Researcher: The target is the Veg protein from Clostridium: MELNKTIATIKKDIQNHLGEKVTLKANGGRKKILVNDGVIESVHPSIFVVRLENDTQRTVTYSYSDVLTKTVLLYYPV

The starting design is an 84-residue minibinder: DNEMSREIVAIFNFLQDNIYDEKKVRSVGRRMVRKARRLKRKDPLLAKFYIEHVKSILQYFLKREPGNKVIKKVLKELDEIAKQ

Predicted starting complex, target first:
Amino acid sequence: MELNKTIATIKKDIQNHLGEKVTLKANGGRKKILVNDGVIESVHPSIFVVRLENDTQRTVTYSYSDVLTKTVLLYYPV
Amino acid sequence: DNEMSREIVAIFNFLQDNIYDEKKVRSVGRRMVRKARRLKRKDPLLAKFYIEHVKSILQYFLKREPGNKVIKKVLKELDEIAKQ
């Protein structure tokens, strides 16, 4: 399995949800789980940006590699 | 590459936090241009990927502030380096 195919699939899935709500669950290390609700605001070659619902002046930024390694998990509401 | 991705994340977050501080935007813009020039001389393919990544971020902020002359200048300088 080629890593580039897996990254490309993750990027495509995120692009398909551009502008949609997402819940992010991030492994903060040391057994911490960070949960954020937001909207996928932009996608870029290596990263994507989520604008937080609880503070719309704030964004969180992750790479597609962070999704691949399960450093962050994405959940889309139905 | 994780190292490039982490740098791009850091650049985005810096701009998001400081977009209305012209001095800080100029500072990160100068860093981008200097790195692009260094990479162009040492590793032209990596320079191309770096320029692509930082331009995408700069264009995002320019859409939010279309009159941002600092970002426009940085984009122009990056385009000049890419043509070399």
């Amino acid at each position: 399995m080629e890593l580039n195919k897996t990254i490309a699939t993750i990027k495509k899935d995120i692009q398909n949800h551009l502008g949609e709500k997402v819940t992010l669950k991030a492994n903060g290390g040391r057994k911490k789980i960070l949960v954020n609700d937001g909207v996928i605001e932009s996608v870029h070659p290596s990263i994507f940006v989520v604008r937080l619902e609880n503070d719309t002046q704030r964004t969180v930024t992750y790479s597609y590699s962070d999704v691949l390694t399960k450093t962050v998990l994405l959940y889309y509401p139905v | 590459d994780n190292e490039m991705s982490r740098e791009i994340v850091a650049i985005f977050n810096f701009l998001q936090d400081n977009i209305y501080d012209e001095k800080k935007v100029r500072s990160v813009g100068r860093r981008m241009v200097r790195k692009a020039r260094r990479l162009k001389r040492k590793d032209p393919l990596l320079a191309k990927f770096y320029i692509e990544h930082v331009k995408s971020i700069l264009q995002y902020f320019l859409k939010r502030e279309p009159g941002n002359k600092v970002i426009k200048k940085v984009l122009k300088e990056l385009d000049e380096i890419a043509k070399q």

Where do they meet?

Modeller: The structures and outcomes here all come from computation, not measurement. Binder helix 1 lies across the target's strand residues I47, V49 and T61 and reaches S65. Helix 3 covers the target's H44, P45 and S46 loop and neighbouring E41 and S42. Each round is compared with the reference, the best design so far.

Researcher: The first round pairs N13D with I57F. N13 hydrogen-bonds to target T61, and I57 rests against target I47.

Modeller: It scores far below the starting design. No reliable binding arrangement emerges, so I cannot separate the added charge from the added bulk.

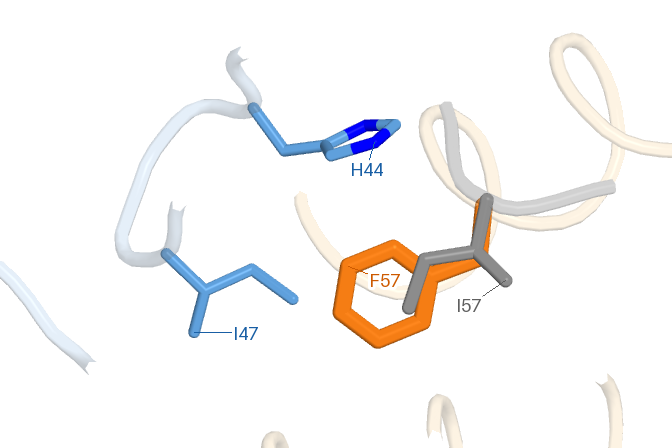
I57F near target H44 and I47, with the old side chain gray, the new orange and target residues blue. The close-ups each come from a single predicted structure, whose polar contacts are dashed; some don't hold up in repeat predictions, and the text doesn't count them.

Researcher: What about Q16F with Y60H? Q16 grazes target R51, Q57 and T59. Y60 hydrogen-bonds to target E41 and packs against it, S42 and H44.

Modeller: Computed binding goes down sharply, and the binder's placement is uncertain. Histidine may lack tyrosine's reach toward E41, but Q16F could also be responsible.

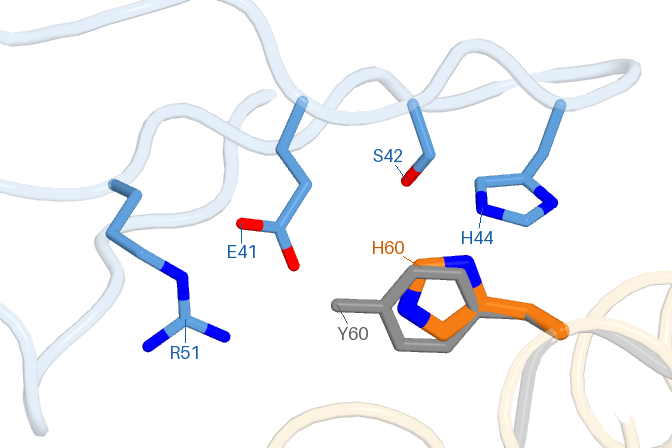
Y60H, overlaid on the earlier design's pose, with target E41, S42, H44 and R51.

Researcher: And V9L with Q16T? V9 sits against target I47 and T61, while Q16 is peripheral.

Modeller: That is predicted to bind much more weakly. Without a dependable model of the complex, the cause stays open.

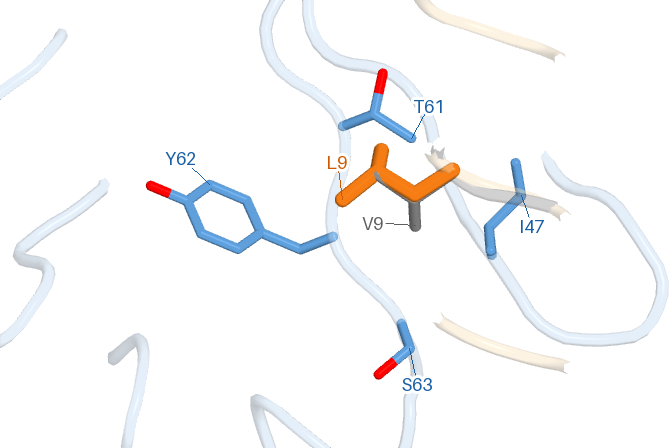
V9L, overlaid on the earlier design's pose, with target I47, T61, Y62 and S63.

Researcher: Next are N2Y and Y60F. N2 hydrogen-bonds to target S65, and Y60 to target E41.

Modeller: The pair scores far below the reference, with no settled pose. Losing the amide at 2 or the hydroxyl at 60 could explain it, since each supplied a hydrogen bond.

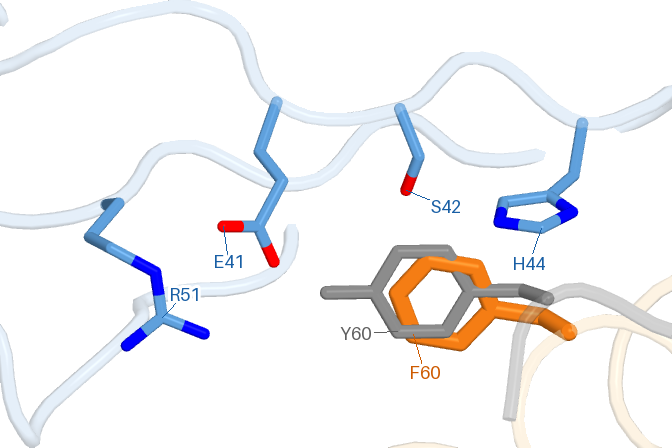
Y60F with target E41, S42, H44 and R51.

Researcher: Suppose I57F comes with R64K? I57 touches target I47, and R64 lies near the similarly charged target R51.

Modeller: Computed binding goes down. F57 contacts target H44 and I47, and K64 forms a salt bridge with E41 while staying near R51. Binder F12, Q16 and H53 gain contacts, but I8 loses target I47. The larger ring may shift the helices, though neither mutation is isolated.

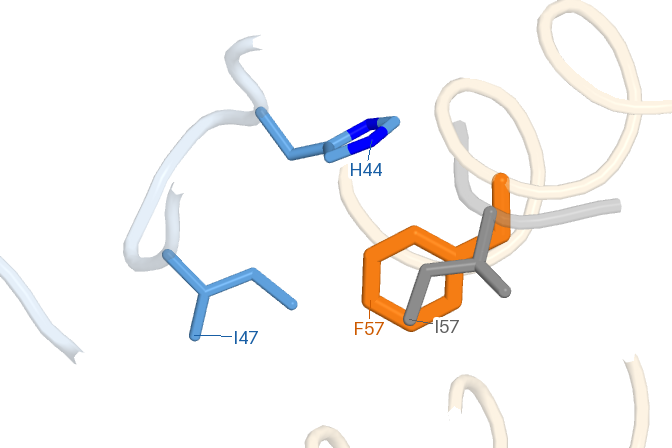
I57F with target H44 and I47.

Researcher: How about E52D and R64L? E52 only brushes target P45, and R64 neighbours target R51.

Modeller: This scores far below the reference and yields no trustworthy pose. Removing a likely repulsion is evidently not enough in this pairing.

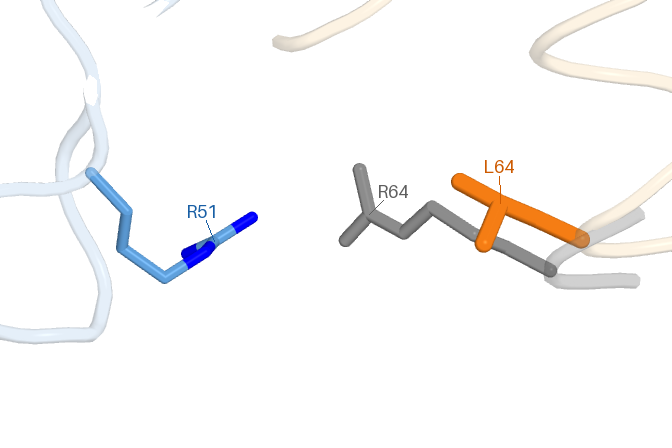
R64L with target R51.

Researcher: Now S5F and S56E. S5 lightly touches target S46, I47 and S63. S56 hydrogen-bonds to target H44 and sits against P45.

Modeller: Predicted binding is much weaker, with no clear docking. Both mutations enlarge small residues facing the target, so crowding is plausible.

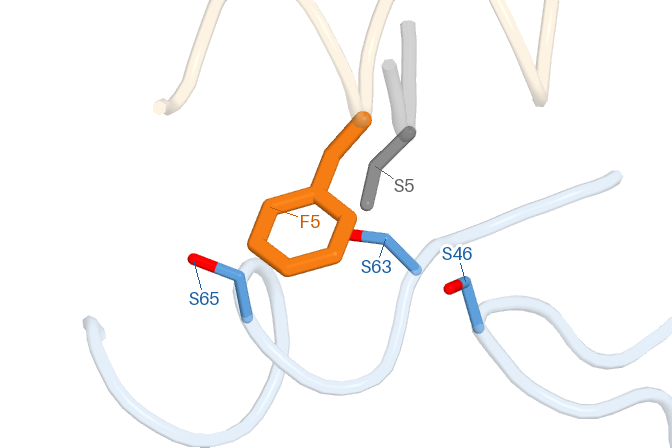
S5F with target S46, S63 and S65.

Researcher: What does E52K do alone, where glutamate skims target P45?

Modeller: It scores below the reference. Lysine packs against P45, which doesn't explain the drop. The charge reversal may be unfavourable within the already lysine- and arginine-rich binder.

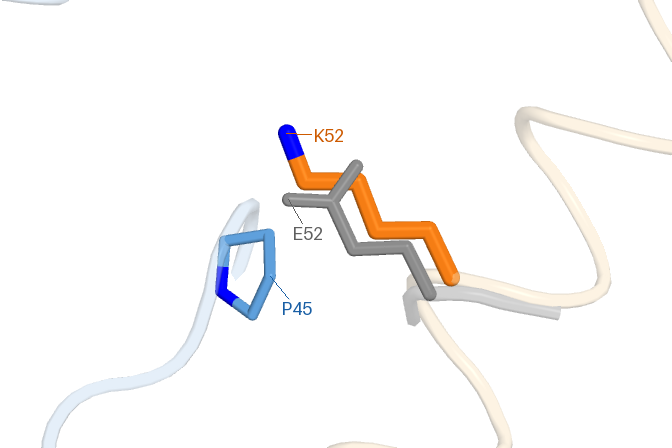
E52K with target P45.

Researcher: And F12E with E52R? F12 covers target I47 and V49, while E52 is at the rim by target P45.

Modeller: Computed binding falls steeply, leaving no credible pose. A carboxylate on that hydrophobic patch is probably costly, although position 52 also turns positive again.

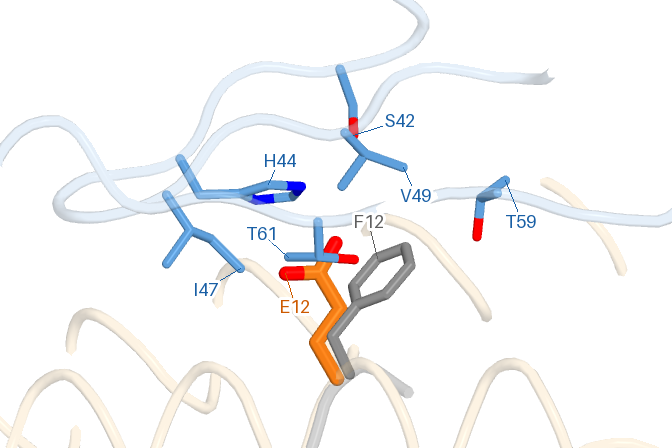
F12E, overlaid on the earlier design's pose, with target S42, H44, I47, V49, T59 and T61.

Researcher: Take S5A with V9K. S5 grazes target S46, I47 and S63, and V9 contacts target I47 and T61.

Modeller: This is predicted to bind more tightly and becomes the reference. K9 keeps valine's contacts, adds target Y62 and forms a salt bridge with D66. Its hydrocarbon stem can pack while its tip reaches the acid, a likely benefit, though helix-friendly A5 may contribute with unchanged contacts. Binder I57 gains target H44, while N13 loses its bond to T61.

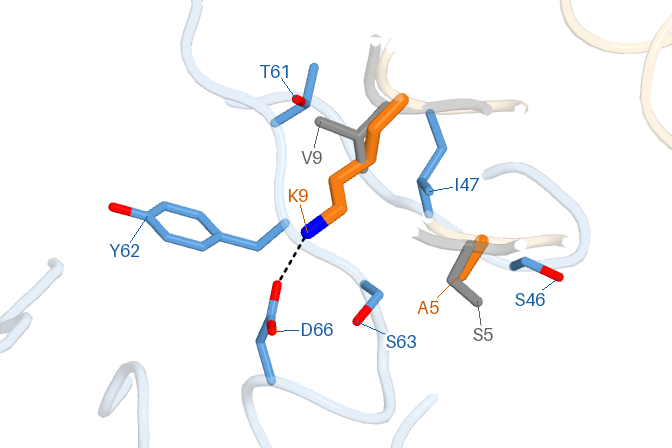
V9K and S5A with target S46, I47, T61, Y62, S63 and D66.

Researcher: What of M32L and F49L, in helices 2 and 3? Neither old residue touches the target consistently.

Modeller: Computed binding goes up, and both are carried forward. Neither leucine makes steady contact, and binder H53 loses its hydrogen bond to target S46, while I57 leaves I47. The contacts don't explain the gain; packing within the binder might.

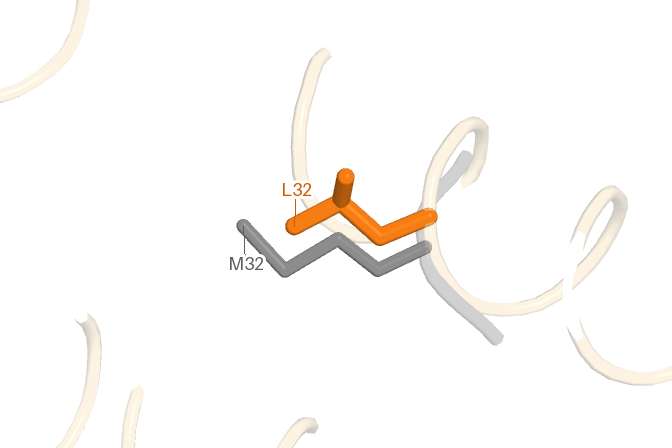
M32L, with no target residue close enough to draw.

Researcher: Then F12Y and Y60T. F12 now lies on target I47, V49 and T61. Y60 hydrogen-bonds to target E41 and R51 and packs against E41, S42 and H44.

Modeller: The variant scores below the reference. Y12 bonds to target E41 but leaves I47, and T60 retains only H44, although binder K9 gains target S63. Threonine is probably too short to replace the ring.

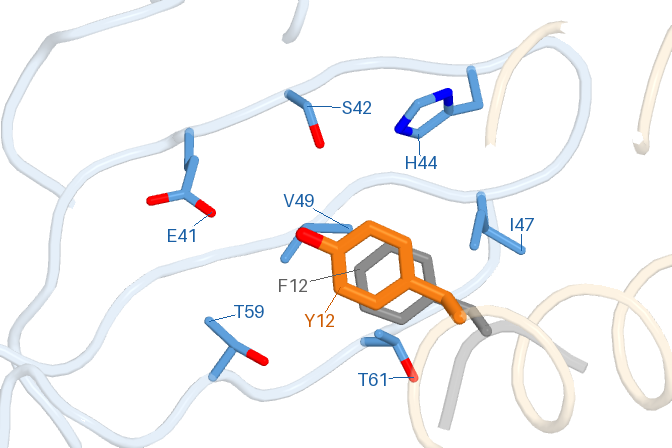
F12Y with target E41, S42, H44, I47, V49, T59 and T61.

Researcher: And H53N by itself? H53 rests on target P45 and S46.

Modeller: It scores above the reference and replaces it. Asparagine keeps that packing and hydrogen-bonds to both the backbone and side chain of target S46; binder Q16 also bonds to target T59. The compact amide seems to fit this loop better than histidine.

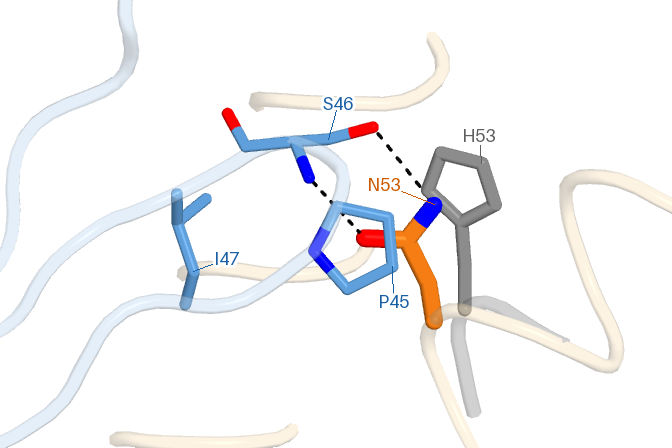
H53N with target P45, S46 and I47.

Researcher: How do K9R and L49Q fare? K9 packs along target I47, T61 and Y62 and pairs with D66. L49 just brushes target S46.

Modeller: Computed binding is about level, so the reference stays. R9 preserves lysine's contacts and adds hydrogen bonds to target T61, suggesting either long cation fits. Q49 has no steady contact. Binder Y60 gains a bond to target R51, but Q16 loses T59 and N53 loses its packing on S46.

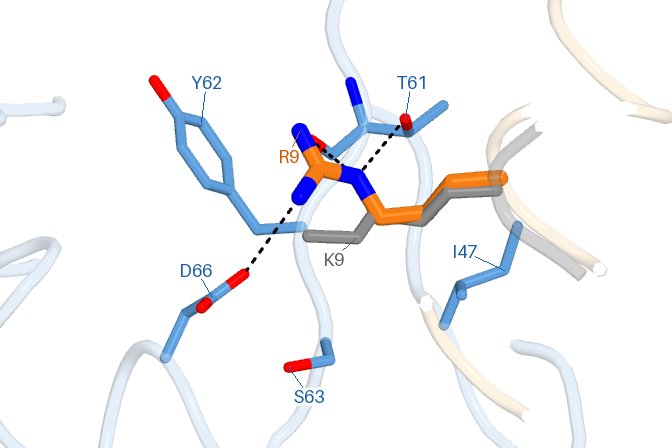
K9R with target I47, T61, Y62, S63 and D66.

Researcher: What about M4L and A5P? Both old residues graze target S46, and A5 also I47 and S63.

Modeller: It scores about the same, and neither is kept. L4 remains marginal, P5 nestles against target S46 and S63, and binder Q16 loses its T59 bond. Proline may be tolerated because it is compact and near the helix's start.

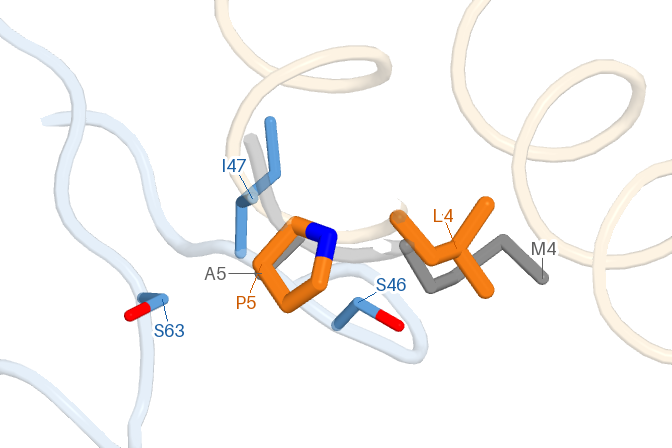
A5P and M4L with target S46, I47 and S63.

Researcher: And F12Y with E52A? F12 covers target I47, V49 and T61, and E52 skims target P45.

Modeller: Predicted binding is essentially unchanged, and the reference stands. Y12 keeps phenylalanine's contacts, A52 stays peripheral, and the bond from binder Q16 to target T59 disappears again. Tyrosine's acceptability here points toward Y60T as the earlier problem, though the backgrounds differ.

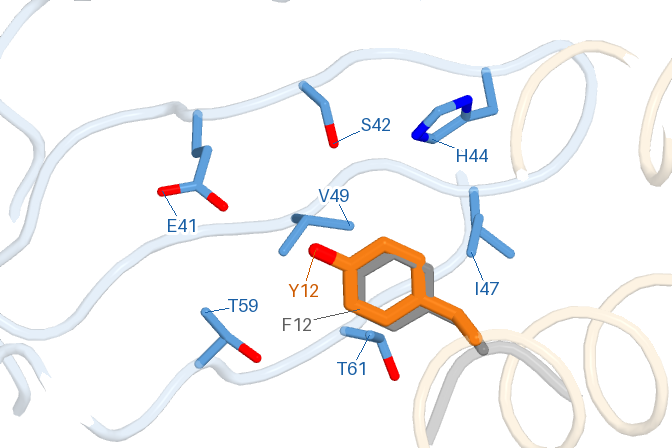
F12Y with target E41, S42, H44, I47, V49, T59 and T61.

Researcher: Which design is best overall?

Modeller: The one carrying S5A, V9K, M32L, F49L and H53N. It scores far above the start, with a confidently predicted interface: DNEMAREIKAIFNFLQDNIYDEKKVRSVGRRLVRKARRLKRKDPLLAKLYIENVKSILQYFLKREPGNKVIKKVLKELDEIAKQ

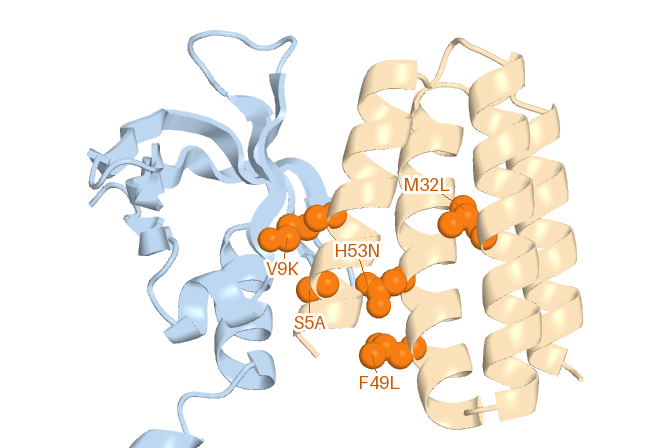
The final complex, with the target pale blue, the binder pale orange and side chains changed from the start as orange spheres.

Researcher: So what does this target want from a binder?

Modeller: On helix 1, the predictions favour hydrophobic I8 and an aromatic residue at 12 over the target's I47 and V49 patch, plus lysine or arginine at 9 reaching target D66. Binder N2 bonds to target S65, while Q16's bond to T59 appears dispensable. On helix 3, they favour asparagine at 53 for target S46, small S56 and aliphatic I57 against target H44, and tyrosine at 60 reaching target E41.

They disfavour lysine at binder position 52 and, less certainly because those mutations came in pairs, bulk at 5, 56 or 57, an acid at 12, and replacing Y60. Extra contacts alone do not ensure tighter predicted binding.